User: The target is D,D-heptose 1,7-bisphosphate phosphatase from Bacillota: MKVAFLDRDGTINLDYPDEKWKLIREPKMLEGSIEGMKFLLSKGYQIIILTNQYIIGDGIISIEQYYEFTNKLLECLKSNEIEILDIFFCPHSKSKNCDCCKPKTGMMKKVLEKYPEINLEKSFFCGDSESDMQFAKNCNLKFYGINIGENSISNLSDLKIIL

The starting binder is a nanobody: QVQLVESGGGLVQPGGRLRLSCAASGFTSNQYLIQWYRQSPGTERELVAAIDIEFGITDYGDSVKGRFTISRDNAKTTVYLEMNSLKPEDTATYYCSALTHWPRYWGRGTQVTVSS

Computed backbone of the complex, before any changes:
């Protein structure tokens, strides 16, 4: 099984400064995200979202706000005929020094426990941050960066040119 | 099939205590939030407490902070609401809800009555 691992904020949907997240209740999709995700599915990728959500542990948003936002994201994707395989998140504050916050690999360990059939050599990670790029390195994954790193792309639909 | 079954409601005197249970089954992962809501006749449902099953992160409504405690068992199949220092205004039907990444599920509710 080959997987497109995607970051959420700044990759699929619009990101915000941490404090602004208090006011955000639903996703705003980035240009090219729907098209790019449909393309990935058409090429036989499963999609797994891996997201750092330290603003939960920092008290900026509640755990309920996280689940409500995520529910609306998945409704939007489903209405566009996109079904992702799974989502994994890390809710811990930056000061907690947990094992699951990217670039640490704890979320990938949980993924591989649940989906041992994943072929990482045929898989990749796409994200928009330094932590995403380092996470991909730590997991020995190919990396495609949204305006970051070598061979960067502008949005997910640019994967149509590369893959 | 996802099912949520509430239990533990009843009649109690002011200042008393009760423990509600929500038995959750049919989920394919621990990635969901269990919420307790309450509703009195003629009012909107009010969030009482919530717990994330995967990480154990909790949240409480302002009217119950310090009096109610939400928790989960070690098997992560049952969520408890420990209600202490109960007041007549806590009288309501209490509902268990599960908010997954998608969709939301509701239990049938259990009645709590606080009166002398």
């Amino acid at each position: 099984m080959k997987v497109a691992f995607l970051d959420r904020d700044g990759t699929i949907n619009l990101d915000y400064p941490d404090e602004k997240w208090k006011l955000i209740r639903e996703p705003k999709m980035l240009e090219g995200s729907i098209e790019g995700m449909k393309f990935l599915l058409s090429k036989g990728y499963q999609i797994i979202i891996l997201t750092n959500q330290y603003i939960i542990g920092d008290g900026i948003i509640s755990i309920e706000q996280y689940y409500e936002f995520t529910n609306k994201l998945l409704e939007c994707l489903k209405s566009n005929e996109i079904e992702i395989l799974d989502i994994f998140f890390c809710p811990h504050s930056k000061s907690k020094n947990c094992d699951c916050c990217k670039p640490k690999t704890g979320m990938m360990k949980k993924v591989l426990e649940k989906y041992p059939e994943i072929n990482l050599e045929k898989s990749f990670f796409c994200g928009d941050s330094e932590s995403d790029m380092q996470f991909a390195k730590n997991c020995n994954l190919k990396f495609y960066g949204i305006n970051i790193g070598e061979n960067s792309i502008s949005n997910l639909s640019d994967l149509k040119i590369i893959l | 099939q996802v099912q949520l079954v509430e239990s533990g409601g009843g009649l109690v005197q002011p200042g008393g205590r009760l423990r509600l249970s929500c038995a959750a089954s049919g989920f394919t992962s621990n990635q969901y939030l269990i919420q307790w809501y309450r509703q009195s006749p003629g009012t909107e449902r009010e969030l009482v407490a919530a717990i994330d099953i995967e990480f154990g992160i909790t949240d409480y409504g302002d009217s119950v902070k310090g009096r109610f405690t939400i928790s989960r068992d070690n098997a992560k199949t049952t969520v408890y609401l420990e209600m202490n220092s109960l007041k007549p205004e806590d009288t309501a039907t209490y509902y268990c809800s599960a908010l997954t990444h998608w969709p939301r599920y509701w239990g049938r509710g259990t009645q709590v009555t606080v009166s002398s």

How does it sit on the target?

Model: Structures and binding effects here are all computed, with nothing measured. Numbering is sequential along each chain, not an antibody scheme.

All three CDRs meet the target helix bearing Ile63, Glu64 and Tyr67, with binder Leu33, Asp52, Leu99 and His101 gathered around that tyrosine. In CDR2, Phe55 covers a patch around target Pro91, and Glu54 forms a salt bridge with target Lys110. This design is our initial reference.

User: Binder Phe55 rests on target Phe89, Pro91 and His92. Does F55L impair binding?

Model: Yes, predicted binding is severely impaired. No reliable pose emerges, but this ring-rich patch probably prefers an aromatic partner.

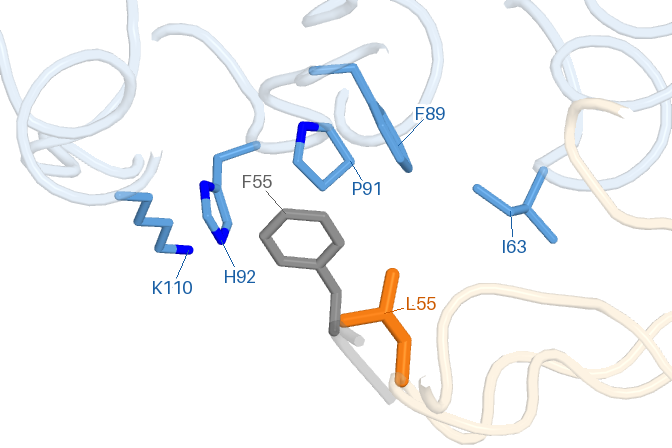
F55L near target Phe89, Pro91 and His92, with the old side chain gray, the new one orange and target residues blue. Only one of the repeated predictions is pictured each time, with dashes for its possible hydrogen bonds; the description keeps to bonds found in a majority of the models.

User: Binder Tyr32's backbone hydrogen-bonds to target Tyr67, and binder Thr100 grazes target Tyr67 and Asn71. True or false: Y32R/F55I/T100D would boost affinity.

Model: False; predicted affinity drops sharply. The binder cannot be placed confidently. Losing the ring at 55 may contribute again.

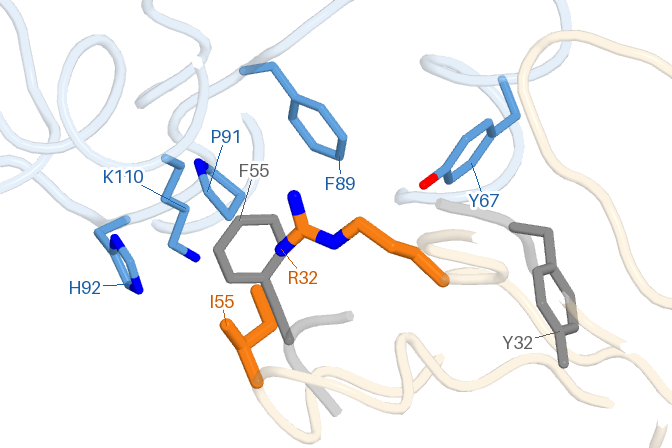
F55I and Y32R near target Tyr67, Phe89 and Pro91.

User: Binder Asp52 touches target Ile63 and hydrogen-bonds to Tyr67, which CDR3's Leu99 also contacts. Your call on D52W/L99D: keep, cut, or indifferent?

Model: Cut; modelled binding is far worse. Without a dependable pose, crowding by tryptophan and burial of a new charge are only guesses.

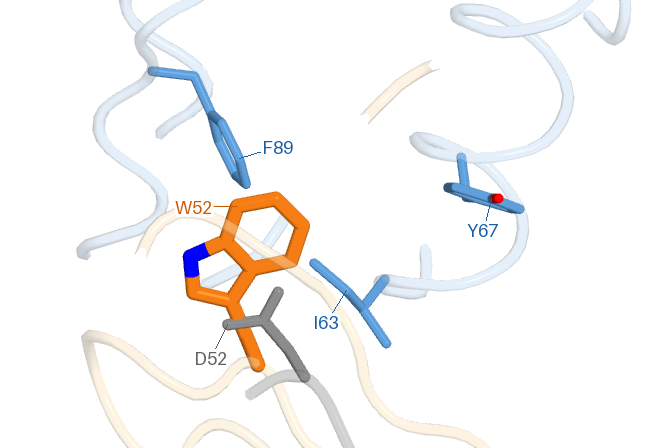
D52W near target Ile63, Tyr67 and Phe89.

User: CDR1's Leu33 lies against target Ile63, Glu64 and Tyr67. If L33F/F55Y were made, would binding suffer?

Model: Yes, it is predicted to suffer greatly. No convincing complex forms to show which edit is responsible.

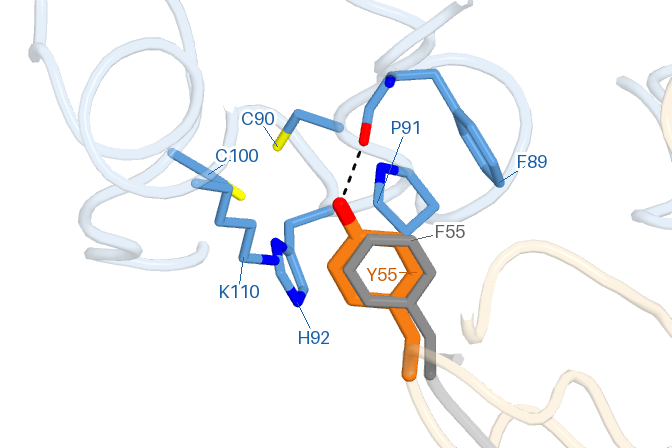
F55Y near target Phe89, Pro91 and His92.

User: Binder Ile57 touches target Ile63 and Pro91, while binder His101 hydrogen-bonds to target Tyr66 and Asn71. With I57W/H101N, would the complex be more or less stable?

Model: Much less stable, by prediction. The pose is uncertain, leaving the cause unresolved.

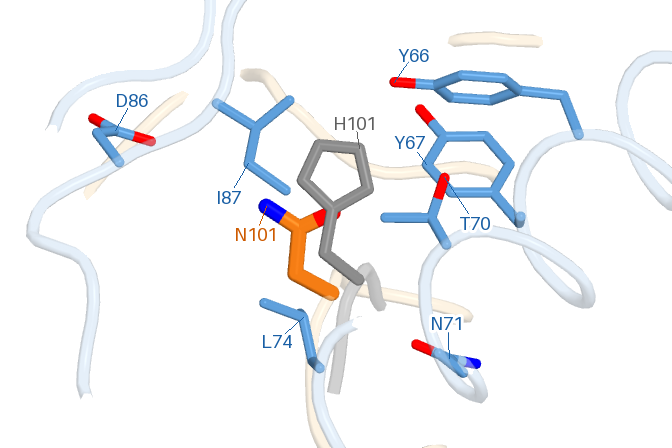
H101N near target Tyr66, Tyr67 and Asn71.

User: Binder Asp59 sits near the like-charged target Glu64, and binder Trp102 lies on target Glu75 and Lys78. Does D52G/D59E/W102E impair binding?

Model: Yes, predicted binding is impaired. Glu59 gains a hydrogen bond to target Ile63's backbone, but Gly52 and Glu102 make little contact. The lost packing probably outweighs the gains.

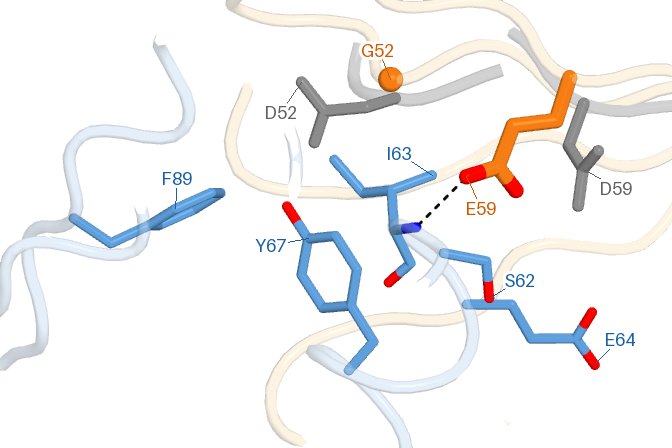
D59E and D52G near target Ser62, Ile63 and Tyr67.

User: CDR1's Tyr32 bonds to target Tyr67 through its backbone. True or false: Y32Q alone would boost affinity.

Model: True, predicted affinity goes up, and this variant becomes the reference. Gln32 only brushes target Tyr67, so its contacts don't explain the gain.

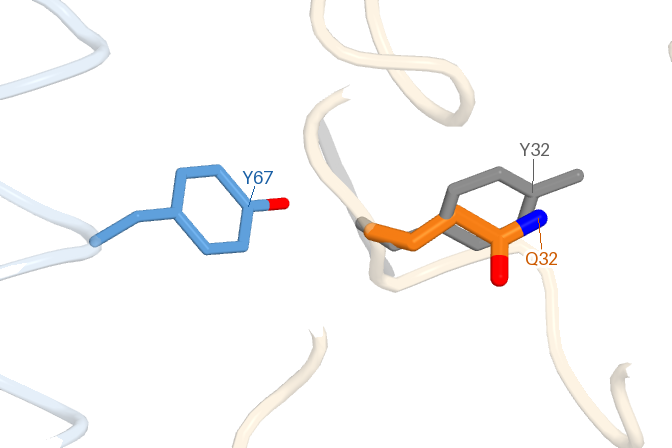
Y32Q near target Tyr67.

User: Binder Leu33 spans target Ile63, Glu64 and Tyr67. Is L33I a keep, a cut, or indifferent?

Model: Cut; computed binding worsens. Ile33 retains target Ile63 and Tyr67 but loses Glu64. Branching nearer the backbone may fit this helix less well.

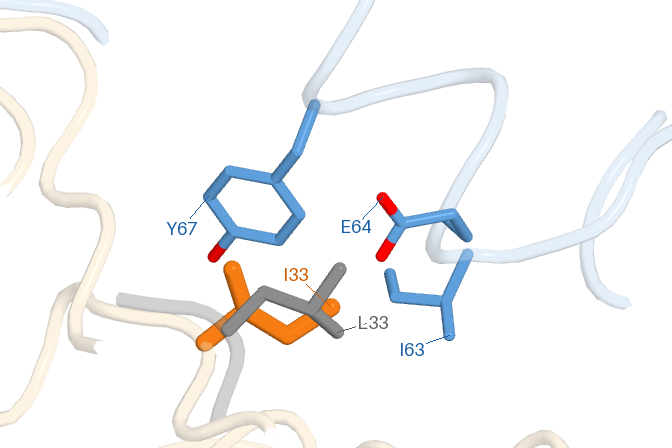
L33I near target Ile63, Glu64 and Tyr67.

User: Binder Thr100's backbone now bonds to target Asn71, while binder Asp52 and Phe55 sit as before. Would binding suffer with D52T/F55L/T100Y?

Model: Yes, heavily, in the prediction. Thr52 and Tyr100 lack their predecessors' hydrogen bonds, and Leu55 reaches only target Phe89. Each loss could contribute.

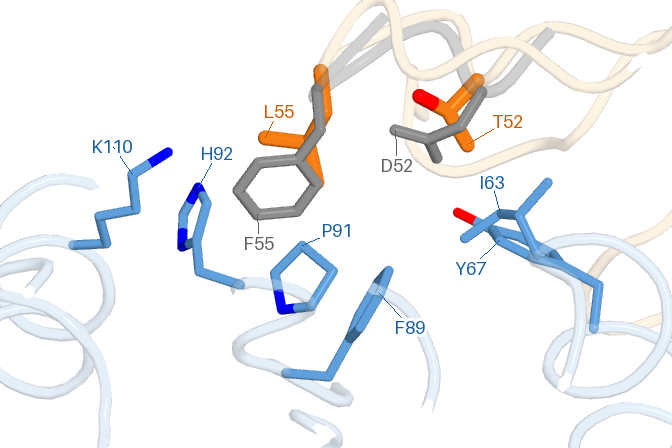
F55L and D52T near target Ile63, Tyr67 and Phe89.

User: CDR3's Trp102 leans on target Glu75 and Lys78. Would W102Y make the complex more or less stable?

Model: About equally stable, as modelled, so the reference stays. Tyr102 keeps target Glu75 and makes a backbone hydrogen bond to Asn71; a smaller ring apparently suffices.

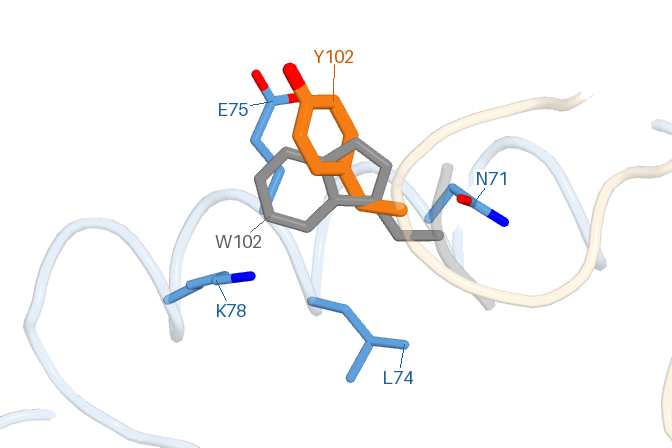
W102Y near target Asn71, Glu75 and Lys78.

User: Does F55I/T100Q, replacing the residues on the target's Pro91 patch and Asn71, impair binding?

Model: Yes, predicted binding falls steeply. Ile55 misses target His92, Gln100 loses the backbone bond, and binder Glu54's salt bridge disappears. This again suggests that position 55 needs a ring.

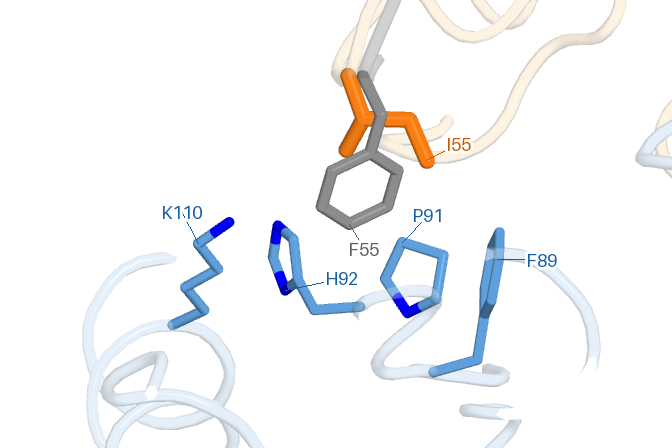
F55I near target Phe89, Pro91, His92 and Lys110.

User: Binder Leu99 contacts target Tyr67, Glu68 and Asn71, and binder Phe55 still covers its patch. True or false: F55Y/L99N would boost affinity.

Model: True, computed affinity rises, and both edits join Y32Q in the reference. Tyr55 preserves the ring packing and adds hydrogen bonds to target Lys110 and the Phe89 backbone. Asn99 bonds to target Asn71, and binder Asn30 gains bonds to the target's Asp86–Ile87 strand. These polar links plausibly help, though neither edit is isolated. F55Y's earlier setback may reflect L33F or the different background.

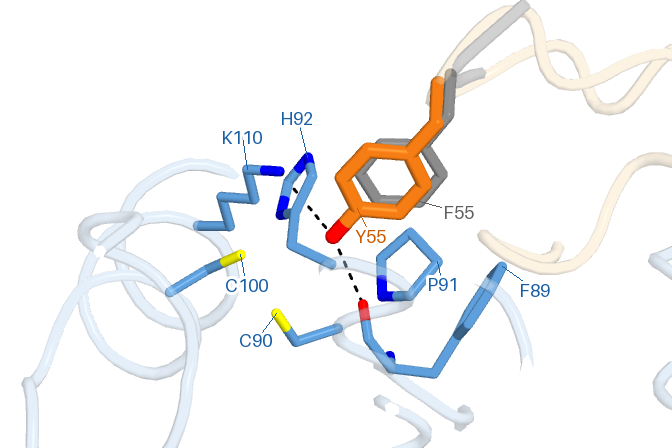
F55Y near target Phe89, Pro91 and Lys110.

User: Binder Leu33 now touches target Ile63 and Tyr67. Give me a call on L33Y: keep, cut, or indifferent?

Model: Indifferent; predicted binding is flat, and leucine stays. Tyr33 reaches target Glu64 while binder Leu47 and Ala50 lose it, perhaps an even trade.

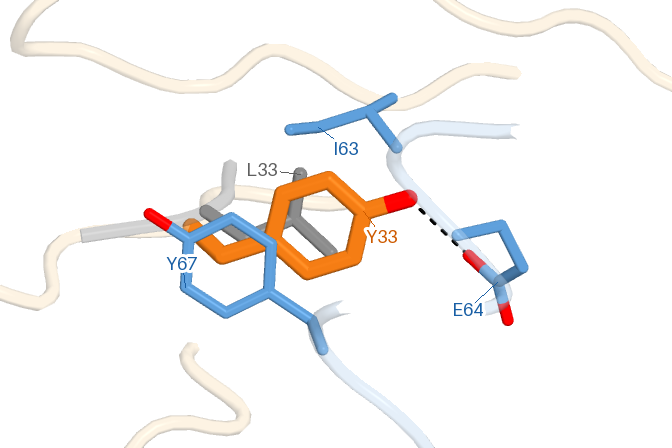
L33Y near target Ile63, Glu64 and Tyr67.

User: Binder Leu33 and Asp52 both engage target Ile63 and Tyr67. If L33F/D52S were made, would binding suffer?

Model: Yes, modelled binding suffers badly. Neither new residue holds target Tyr67, and several CDR1 hydrogen bonds vanish. Since tyrosine is tolerated at 33, bulk alone is an unlikely explanation.

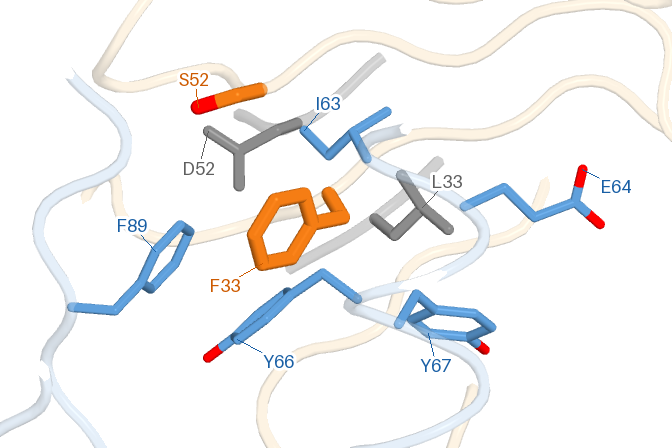
L33F/D52S near target Ile63, Glu64 and Tyr67.

User: Binder Gln31 hydrogen-bonds to target Tyr66 and the Ile87 backbone, while binder Tyr55 bridges target Phe89 and Lys110. Is the complex more or less stable with Q31K/Y55I?

Model: Far less stable, by prediction. Lys31 pairs with target Asp86 but approaches the positive Lys114. Ile55 gives up both hydrogen bonds and target His92, probably a substantial cost.

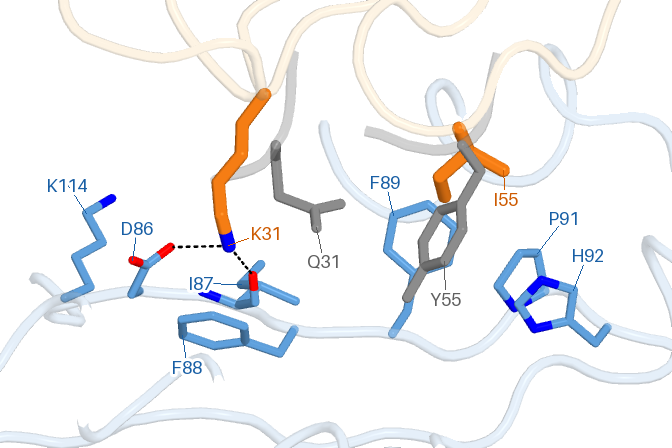
Q31K/Y55I near target Asp86, Phe89 and Lys114.

User: Binder Thr28's backbone bonds to target Lys114, and binder Gln31 holds the strand. Does T28M/Q31L impair binding?

Model: Yes, binding is expected to weaken. Neither replacement keeps a lasting contact, and neighbouring CDR1 bonds go too. Leucine's inability to mimic glutamine's hydrogen bonding may loosen the loop.

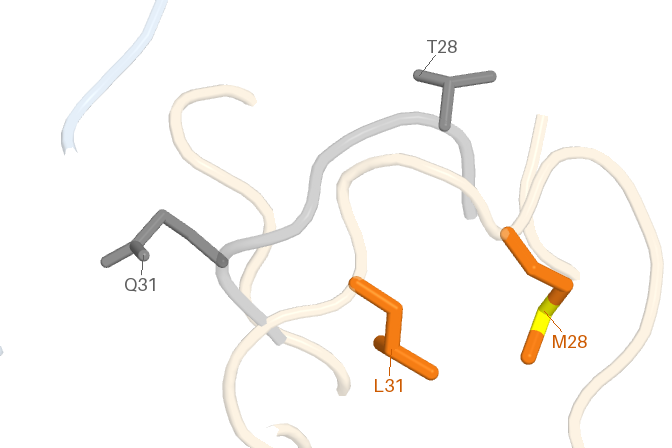
T28M/Q31L, with the old binder overlaid on the new pose.

User: Binder Asp52 still bonds to target Tyr67. In CDR3, His101 now only skims target Asn71, and Pro103 has no consistent contact. True or false: D52H/H101F/P103G would boost affinity.

Model: True, predicted affinity goes up, making this variant the reference. His52 keeps aspartate's contacts and adds target Phe89. Phe101 nestles among target Tyr66, Tyr67, Thr70, Ile87 and Phe89, while Gly103 stays off the target. Filling that largely hydrophobic site may outweigh the loss of some CDR1 bonds, but the credit cannot be divided.

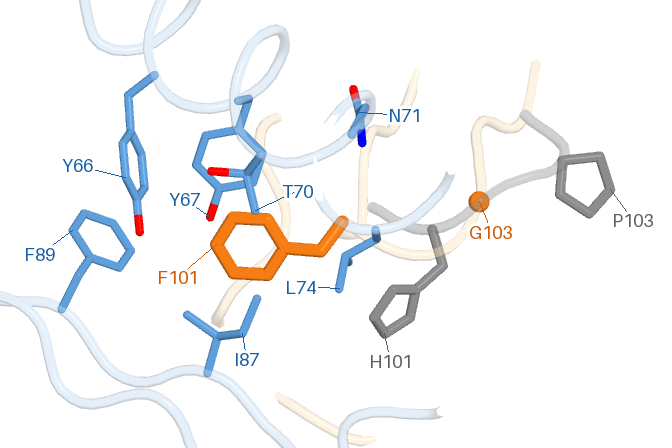
H101F and P103G with target Tyr66, Tyr67, Ile87 and Phe89.

User: Binder Gln31 bonds to target Tyr67 and Ile87, and binder Asp59 to target Ser62. Keep, cut, or indifferent on Q31M/D59I?

Model: Indifferent; computed binding holds level, so the reference stands. Met31 keeps the backbone bond to target Tyr67 and touches Phe89, while Ile59 meets target Ile63 and Glu64. Packing seems to offset lost hydrogen bonds.

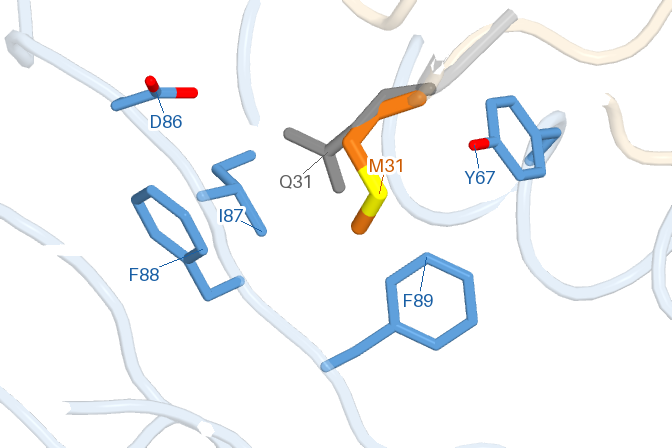
Q31M near target Tyr67, Ile87 and Phe89.

User: Which design is best overall, and what does this target want?

Model: The best carries Y32Q/D52H/F55Y/L99N/H101F/P103G, with a confidently modelled interface and far better predicted binding than the start: QVQLVESGGGLVQPGGRLRLSCAASGFTSNQQLIQWYRQSPGTERELVAAIHIEYGITDYGDSVKGRFTISRDNAKTTVYLEMNSLKPEDTATYYCSANTFWGRYWGRGTQVTVSS

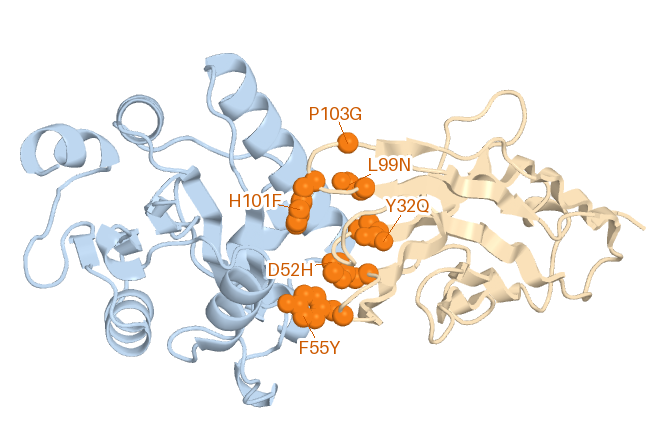
The final complex, with the target pale blue, the binder pale orange and changed side chains as orange spheres.

The predictions favor an aromatic residue at binder position 55 over target Phe89, Pro91 and His92, with tyrosine offering extra hydrogen bonds and binder Glu54 pairing with target Lys110. Around target Tyr67, they favor leucine or tyrosine at binder position 33, alongside His52, Asn99 and Phe101, though those three are supported only in combination. Glutamine is preferred to tyrosine at 32, while 102 accepts tryptophan or tyrosine.

They disfavor leucine or isoleucine at 55, isoleucine at 33, and combinations that include Phe33 or remove position 52's hydrogen bond to target Tyr67.